A binder notebook: an antibody Fv on a phosphopantetheine-binding protein

The target is a phosphopantetheine-binding protein from Micromonosporaceae, and the sequence used may be one domain of it. Proteins of this family carry acyl or peptidyl intermediates on a flexible phosphopantetheine arm.

Target sequence: MIIESPVDTPSVPWHPRYEQVLREHLPDAAATLRGSDSLFDLGLDSFDMVELLVALEAAFGVIFPDETLTADTFATVGSLWAALAELLPTPPDGLADNSPPRADDRSGGR

The binder is an antibody Fv, with its heavy chain marked H: and its light chain L:. Residues are numbered straight along each chain, not by an antibody scheme.

Starting design: VH: EVQLQQSGPELVKPGASVKISCKTSGYDSSLPAMYWVKQSLGKSLEWIGGNLNLNGKITYKQFFKGKATLTVDKSSSTAYMELRSLTSEDSAVYYCARLSLLFRQLEIFWGQGTSVTVSS VL: DIVMTQSQKFMSTSVGDRVSVTCKSSQNVRNRVAWYQQKPGQSPKALIYSASNRESGVPDHFTGSGSGTDFTLTISNVQSADLAEYFCQQLSGGVMTFGGGTKLEIK

Every structure and every binding outcome here is computed; nothing has been measured.

In the starting model, the binder sits over target helices and the loops beside them. Heavy-chain leucines cover a greasy surface: H:Leu31 and H:Leu54 lie against target Met49, H:Leu99 and H:Leu106 against Phe47, and H:Leu101 against Leu69. Charge frames this patch. H:Arg104 forms salt bridges with target Glu57 and Asp66, and L:Arg32 does so with Asp45 and Asp48. This design is the first baseline, and each variant is compared with the baseline of its moment.

The first variant carries two edits, H:p.Ala33Thr in CDR-H1 and H:p.Arg104Ile in CDR-H3. H:Ala33 only grazes target Ser46, while H:Arg104 holds its two salt bridges and a side-chain hydrogen bond to the backbone of Phe64. Put simply, the pair is predicted to make this binder stick to the target about as well as before, and the baseline stays. H:Ile104 now rests on target Leu53, Glu57, Phe64 and Leu69. The likely reading is that new hydrophobic contact offsets the lost charge pairing.

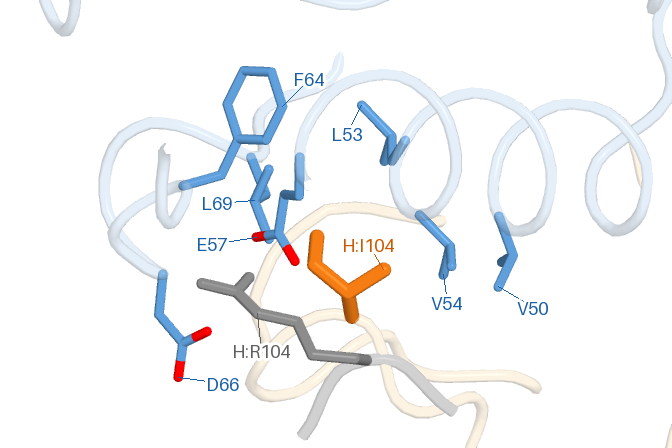
Close-up of H:p.Arg104Ile, old side chain gray, new one orange and target residues blue, including Leu53, Glu57, Phe64, Asp66 and Leu69. Throughout, dashed lines are the polar contacts of just the one model drawn; the text counts only contacts that most of the models share.

The next variant joins H:p.Leu31Glu in CDR-H1 to H:p.Leu52Phe in CDR-H2. H:Leu31 lies on target Met49, and H:Leu52 bonds to Ser46 through its own backbone. Under this variant, interaction with the target is predicted to be disfavoured, so neither edit is kept. H:Glu31 finds no lasting contact, and H:Phe52 no longer holds the Ser46 hydrogen bonds. A charged glutamate probably suits the space beside Met49 poorly, though the two edits cannot be separated.

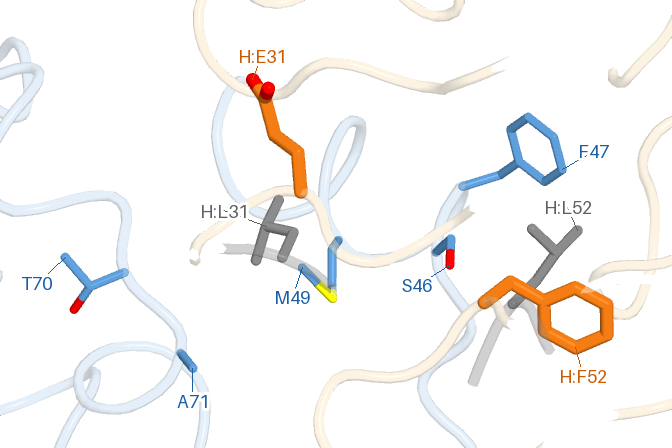
Close-up of H:p.Leu52Phe and H:p.Leu31Glu, with target Ser46, Phe47, Met49, Thr70 and Ala71.

Now H:p.Leu99Phe in CDR-H3 is paired with L:p.Ser50Arg in CDR-L2. H:Leu99 sits against target Phe47, and L:Ser50 makes only light contact with Phe47 and Glu51. Honestly, the double mutant looks like a step backward in the prediction, and the baseline holds. The model does not settle on a trustworthy placement, so there are no new contacts to read. Both replacements are bulkier, which may make them hard to fit around Phe47.

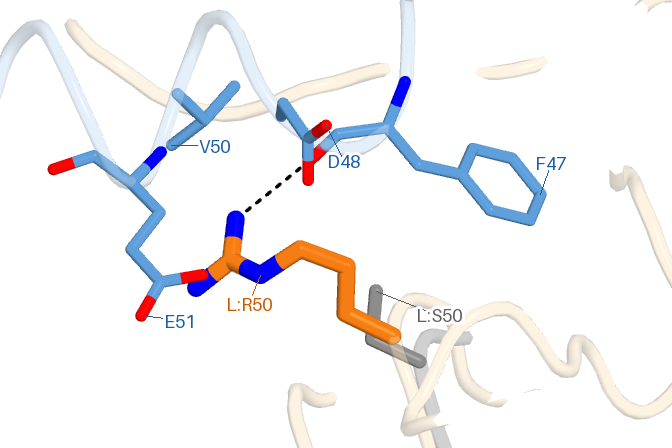
Close-up of L:p.Ser50Arg, with target Phe47, Asp48, Val50 and Glu51.

The following variant combines H:p.Leu106Phe in CDR-H3 with L:p.Arg32Trp in CDR-L1. H:Leu106 covers target Phe47 and Val50; L:Arg32 pairs with Asp45 and Asp48 and also lies on Phe47. Binding was evaluated for the pair, which is predicted to hurt it badly, and both edits are dropped. No reliable arrangement emerges. Tryptophan has no positive charge to offer the two aspartates, a plausible part of the loss, but H:Phe106 may share the blame.

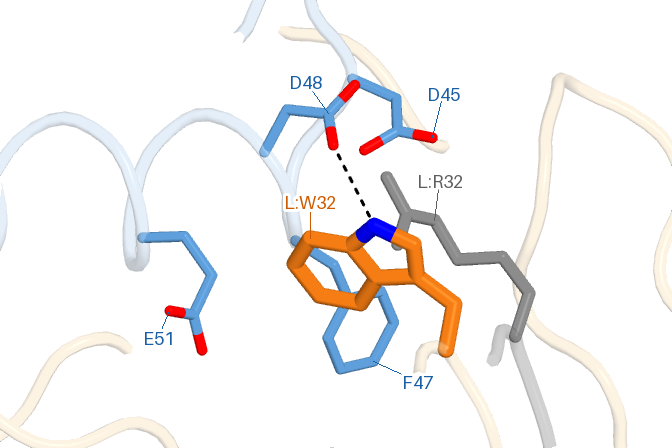
Close-up of L:p.Arg32Trp, with target Asp45, Phe47, Asp48 and Glu51.

Another pair is H:p.Pro32Ile in CDR-H1 with H:p.Leu106Ile in CDR-H3. H:Pro32 has no lasting target contact, and H:Leu106 rests on target Phe47 and Val50. Put simply, these edits are predicted to make this binder stick to the target more tightly, and both are carried into a new baseline. H:Ile106 keeps the same two neighbours and H:Ile32 still touches nothing steadily, while H:Leu54 gains Ala71 and H:Arg104 gains Leu53. The gain may come from these small resettlings, but the contacts don't show which edit matters.

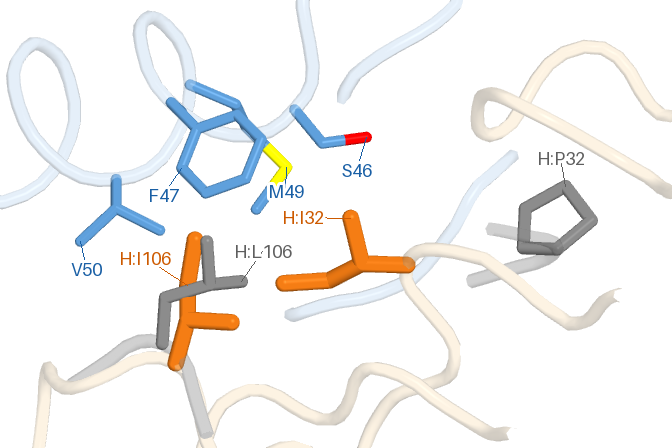
Close-up of H:p.Leu106Ile and H:p.Pro32Ile, with target Ser46, Phe47, Met49 and Val50.

On that baseline, two CDR-H3 edits come together: H:p.Leu101Ile and H:p.Arg104Gly. H:Leu101 now lies on target Val50, and H:Arg104 holds Glu57 and Asp66, the backbone of Phe64 and the side of Leu53. Under this variant, interaction with the target is predicted to be disfavoured, and the baseline is unchanged. The whole pose moves. H:Ile101 reaches Val50, Leu53 and Val54, but H:Gly104 has only a faint touch on Val54. Glycine has no side chain to replace either the charge or the bulk of arginine, which probably costs more than H:Ile101 returns.

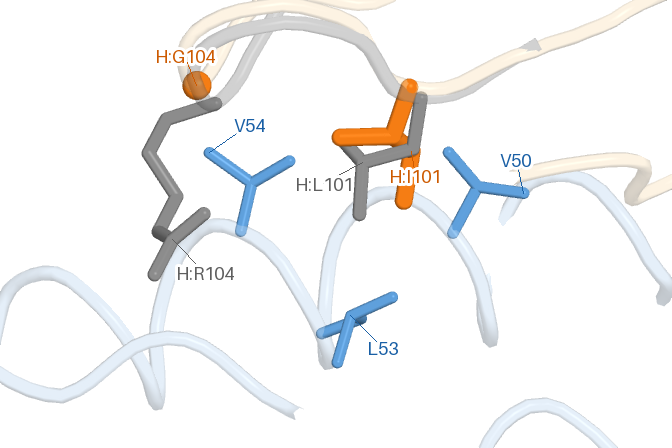
Close-up of H:p.Arg104Gly and H:p.Leu101Ile, the old binder laid onto the new pose, with target Val50, Leu53 and Val54.

Next, CDR-H2 receives H:p.Leu52Trp and H:p.Asn55Thr. H:Leu52 now brushes target Ser46, and H:Asn55 sits on Phe40. Honestly, the double mutant looks like an improvement in the prediction, and both edits join the baseline. H:Trp52 covers Ser46 and Phe47, H:Thr55 touches Phe40 and Met49, and H:Ser30 gains a hydrogen bond to Asp66. The broad aromatic face of tryptophan likely suits Phe47, though the share owed to H:Thr55 is unknown.

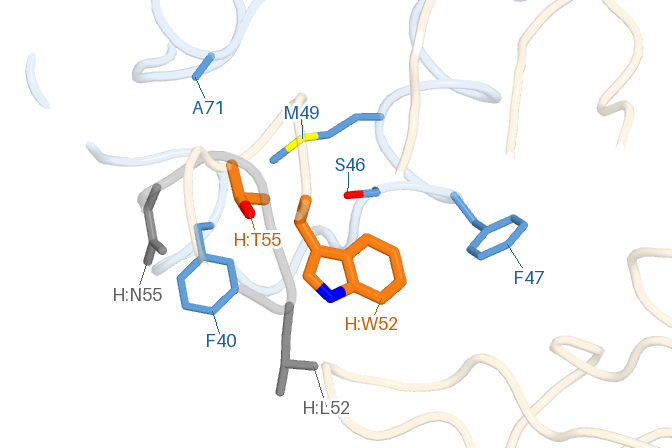
Close-up of H:p.Asn55Thr and H:p.Leu52Trp, with target Phe40, Ser46, Phe47, Met49 and Ala71.

The variant after that has H:p.Leu54Tyr in CDR-H2 and L:p.Arg32Gln in CDR-L1. H:Leu54 nestles among target Met49, Leu69, Thr70 and Phe74. L:Arg32 pairs with Asp45, Asp48 and Glu51 while lying on Phe47. Binding was evaluated for the pair, which is predicted to hurt it badly, and the baseline stands. Again the model gives no dependable placement. Glutamine is polar but neutral, so it cannot replace arginine's salt bridges to three acids; the larger H:Tyr54 may add to the trouble.

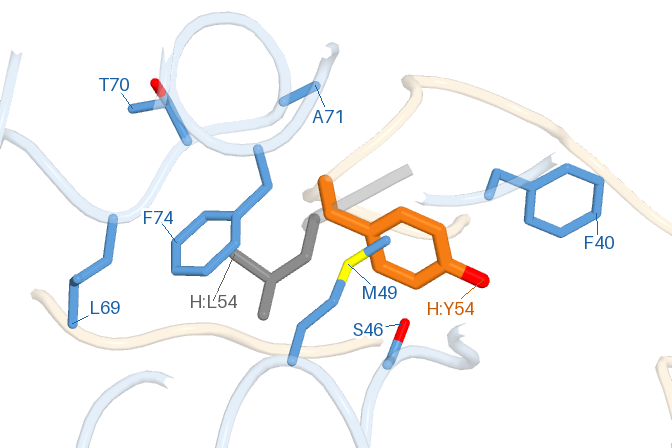
Close-up of H:p.Leu54Tyr, the variant laid onto the earlier design's pose, with target Phe40, Ser46, Met49, Leu69, Thr70, Ala71 and Phe74.

Here H:p.Lys57Arg in CDR-H2 meets H:p.Leu101Tyr in CDR-H3. H:Lys57 lies along target Phe40, and H:Leu101 touches Val50. Put simply, the two edits are predicted to make this binder stick to the target much less tightly, and neither is kept. H:Arg57 still covers Phe40, and H:Tyr101 touches Val50, Leu53 and Leu69, yet H:Ser30 loses Asp66 and H:Trp52 loses Phe47. The bulk of tyrosine may disturb these neighbours, so more contact at one position is no guarantee of a better whole.

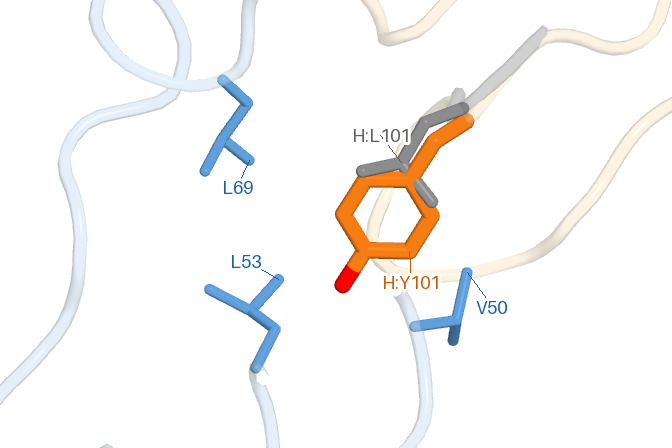
Close-up of H:p.Leu101Tyr, the old binder laid onto the new pose, with target Val50, Leu53 and Leu69.

Two CDR loops change at once with H:p.Ser30His in CDR-H1 and L:p.Asn31Arg in CDR-L1. H:Ser30 bonds to target Asp66 and rests on Leu69; L:Asn31 lightly touches Glu51. Under this variant, interaction with the target is predicted to be strongly disfavoured, and the baseline remains. H:His30 keeps Leu69 but now bonds to the backbone of Asp66. L:Arg31 gains little, while neighbouring L:Arg30 loses its salt bridge with Asp45. Three arginines in a row may repel one another, a possible cause rather than a proven one.

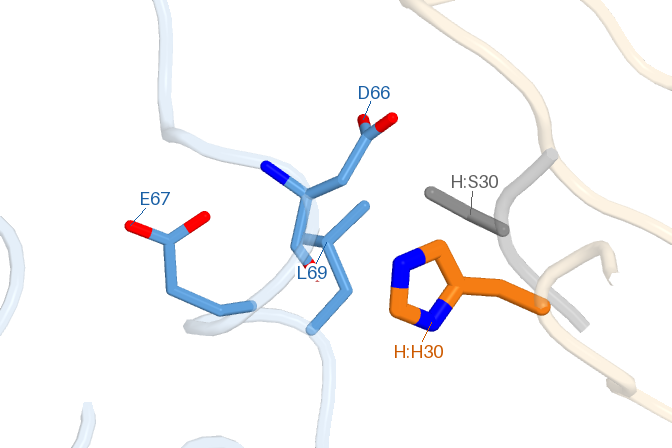
Close-up of H:p.Ser30His, with target Asp66, Glu67 and Leu69.

The next edits are H:p.Ile32Arg in CDR-H1 and H:p.Ile106Leu in CDR-H3, the latter restoring the starting residue. H:Ile32 now lies on target Val50, and H:Ile106 on Phe47. Honestly, the double mutant looks like a large step backward in the prediction, and both isoleucines stay. H:Arg32 makes no lasting contact, while H:Leu106 covers both Phe47 and Val50. Charged arginine is a poor match for greasy Val50, which probably explains at least part of the drop.

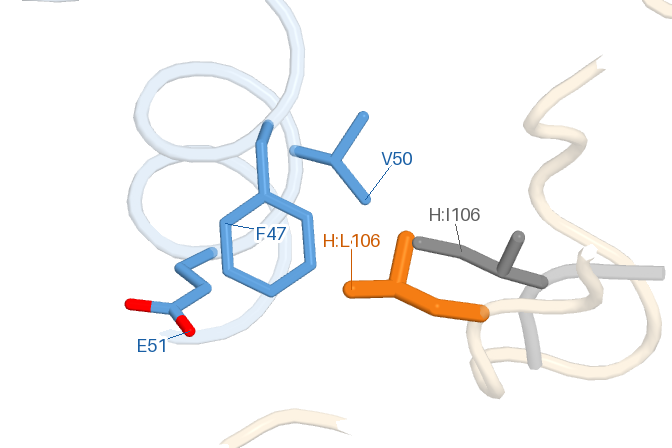
Close-up of H:p.Ile106Leu, with target Phe47, Val50 and Glu51.

This variant takes H:p.Trp52Leu in CDR-H2, again a return to the starting residue, with L:p.Leu91Ser in CDR-L3. H:Trp52 covers target Ser46 and Phe47; L:Leu91 also lies on Phe47. Binding was evaluated for the pair, which is predicted to hurt it, so H:Trp52 and L:Leu91 remain. H:Leu52 recovers the backbone hydrogen bonds to Ser46 but not the contact with Phe47, whereas L:Ser91 still touches Phe47. The smaller leucine probably cannot replace tryptophan's aromatic surface.

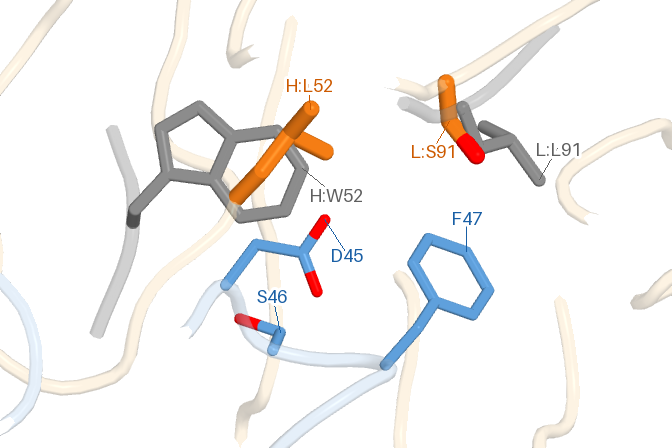
Close-up of H:p.Trp52Leu and L:p.Leu91Ser, the old binder laid onto the new pose, with target Asp45, Ser46 and Phe47.

L:p.Leu91Ser appears again, this time beside H:p.Ser30Thr in CDR-H1. H:Ser30 bonds to target Asp66 and rests on Leu69, and L:Leu91 lies on Phe47. Put simply, this pair is predicted to make the binder stick to the target more tightly, and both edits enter the baseline. H:Thr30 keeps Asp66 and Leu69, and L:Ser91 keeps Phe47. Threonine retains serine's hydroxyl and adds a methyl group, which may help, but the unchanged contacts don't explain the gain.

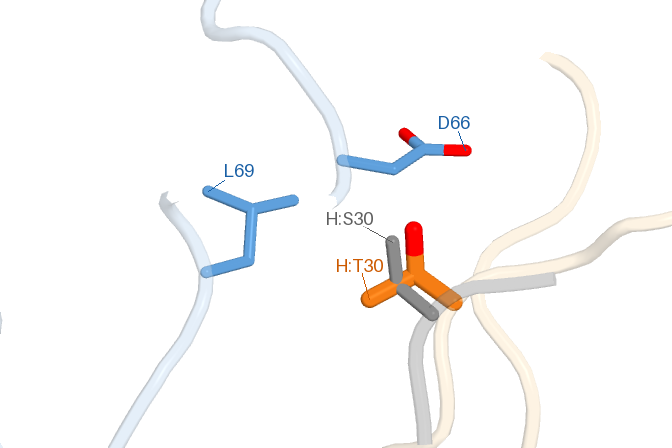
Close-up of H:p.Ser30Thr, with target Asp66 and Leu69.

Then come H:p.Asn53Ser in CDR-H2 and H:p.Leu99Arg in CDR-H3. H:Asn53 skims target Leu69, Thr70 and Ala71, while H:Leu99 sits on Phe47. Under this variant, interaction with the target is predicted to be strongly disfavoured, and the baseline is kept. The new placement is too uncertain to interpret. Exchanging a greasy leucine for a charged arginine against Phe47 is a likely contributor, with the effect of H:Ser53 unresolved.

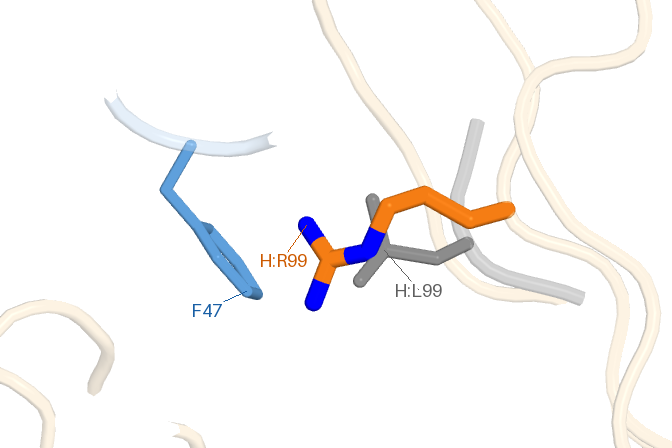
Close-up of H:p.Leu99Arg, the variant laid onto the earlier design's pose, with target Phe47.

H:p.Leu101Tyr returns in CDR-H3, now with L:p.Ser91Val in CDR-L3. H:Leu101 lightly touches target Val50 and Leu53, and L:Ser91 lies on Phe47. Honestly, the double mutant looks like a large step backward in the prediction, and neither edit is carried forward. H:Tyr101 reaches Val50, Leu53, Val54 and Leu69, L:Val91 keeps Phe47, but H:Arg104 loses its bond to the backbone of Phe64. As before, the bulk of tyrosine may upset its surroundings, and this is the edit the two poor variants share.

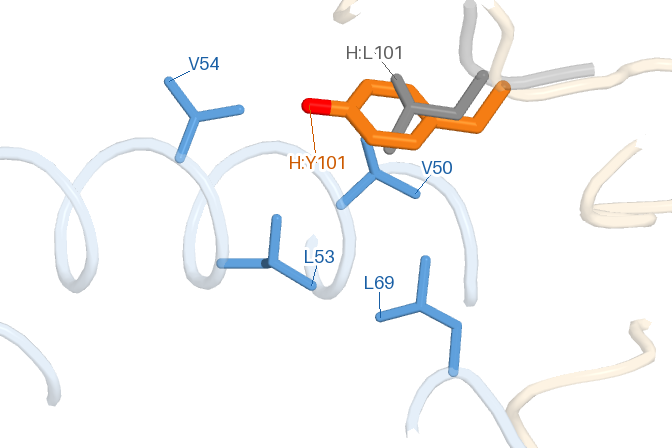
Close-up of H:p.Leu101Tyr, with target Val50, Leu53, Val54 and Leu69.

The overall best is therefore the baseline holding H:Thr30, H:Ile32, H:Trp52, H:Thr55, H:Ile106 and L:Ser91. It is predicted to bind far better than the starting design, through an interface modelled with confidence.

Final design: VH: EVQLQQSGPELVKPGASVKISCKTSGYDSTLIAMYWVKQSLGKSLEWIGGNWNLTGKITYKQFFKGKATLTVDKSSSTAYMELRSLTSEDSAVYYCARLSLLFRQIEIFWGQGTSVTVSS VL: DIVMTQSQKFMSTSVGDRVSVTCKSSQNVRNRVAWYQQKPGQSPKALIYSASNRESGVPDHFTGSGSGTDFTLTISNVQSADLAEYFCQQSSGGVMTFGGGTKLEIK

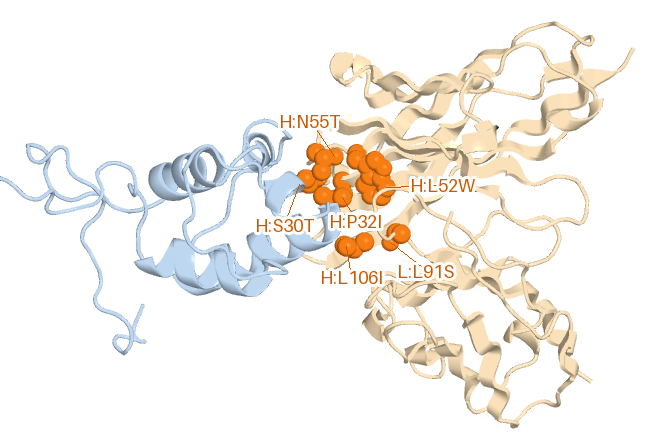
The whole final complex, target pale blue and binder pale orange, with the side chains that differ from the start as orange spheres.

Taken together, the predictions favor a binder that covers this target's greasy surface and answers its acids. Around target Phe47 and Val50, they favor isoleucine at H:32 and H:106, leucine at H:99 and tryptophan at H:52. Leucine at H:54 suits the pocket formed by Met49, Leu69, Thr70 and Phe74, and threonine at H:55 sits well by Phe40 and Met49. At L:91, serine is acceptable beside Phe47.

For the acids, arginine at L:32 faces Asp45, Asp48 and Glu51, and both variants that remove it fare much worse, though each carries a second edit. L:Arg30 supports it. Threonine at H:30 serves Asp66. H:Arg104 answers Glu57, but isoleucine there breaks even in the starting design, so bulk may partly stand in for charge; glycine offers neither.

The predictions advise against tyrosine at H:101, which accompanies two large losses despite its added contacts. They also caution against charge at H:31, H:32 and H:99, and against larger aromatics at H:54, H:99 and H:106, with the doubt that every one of these was tried alongside another edit.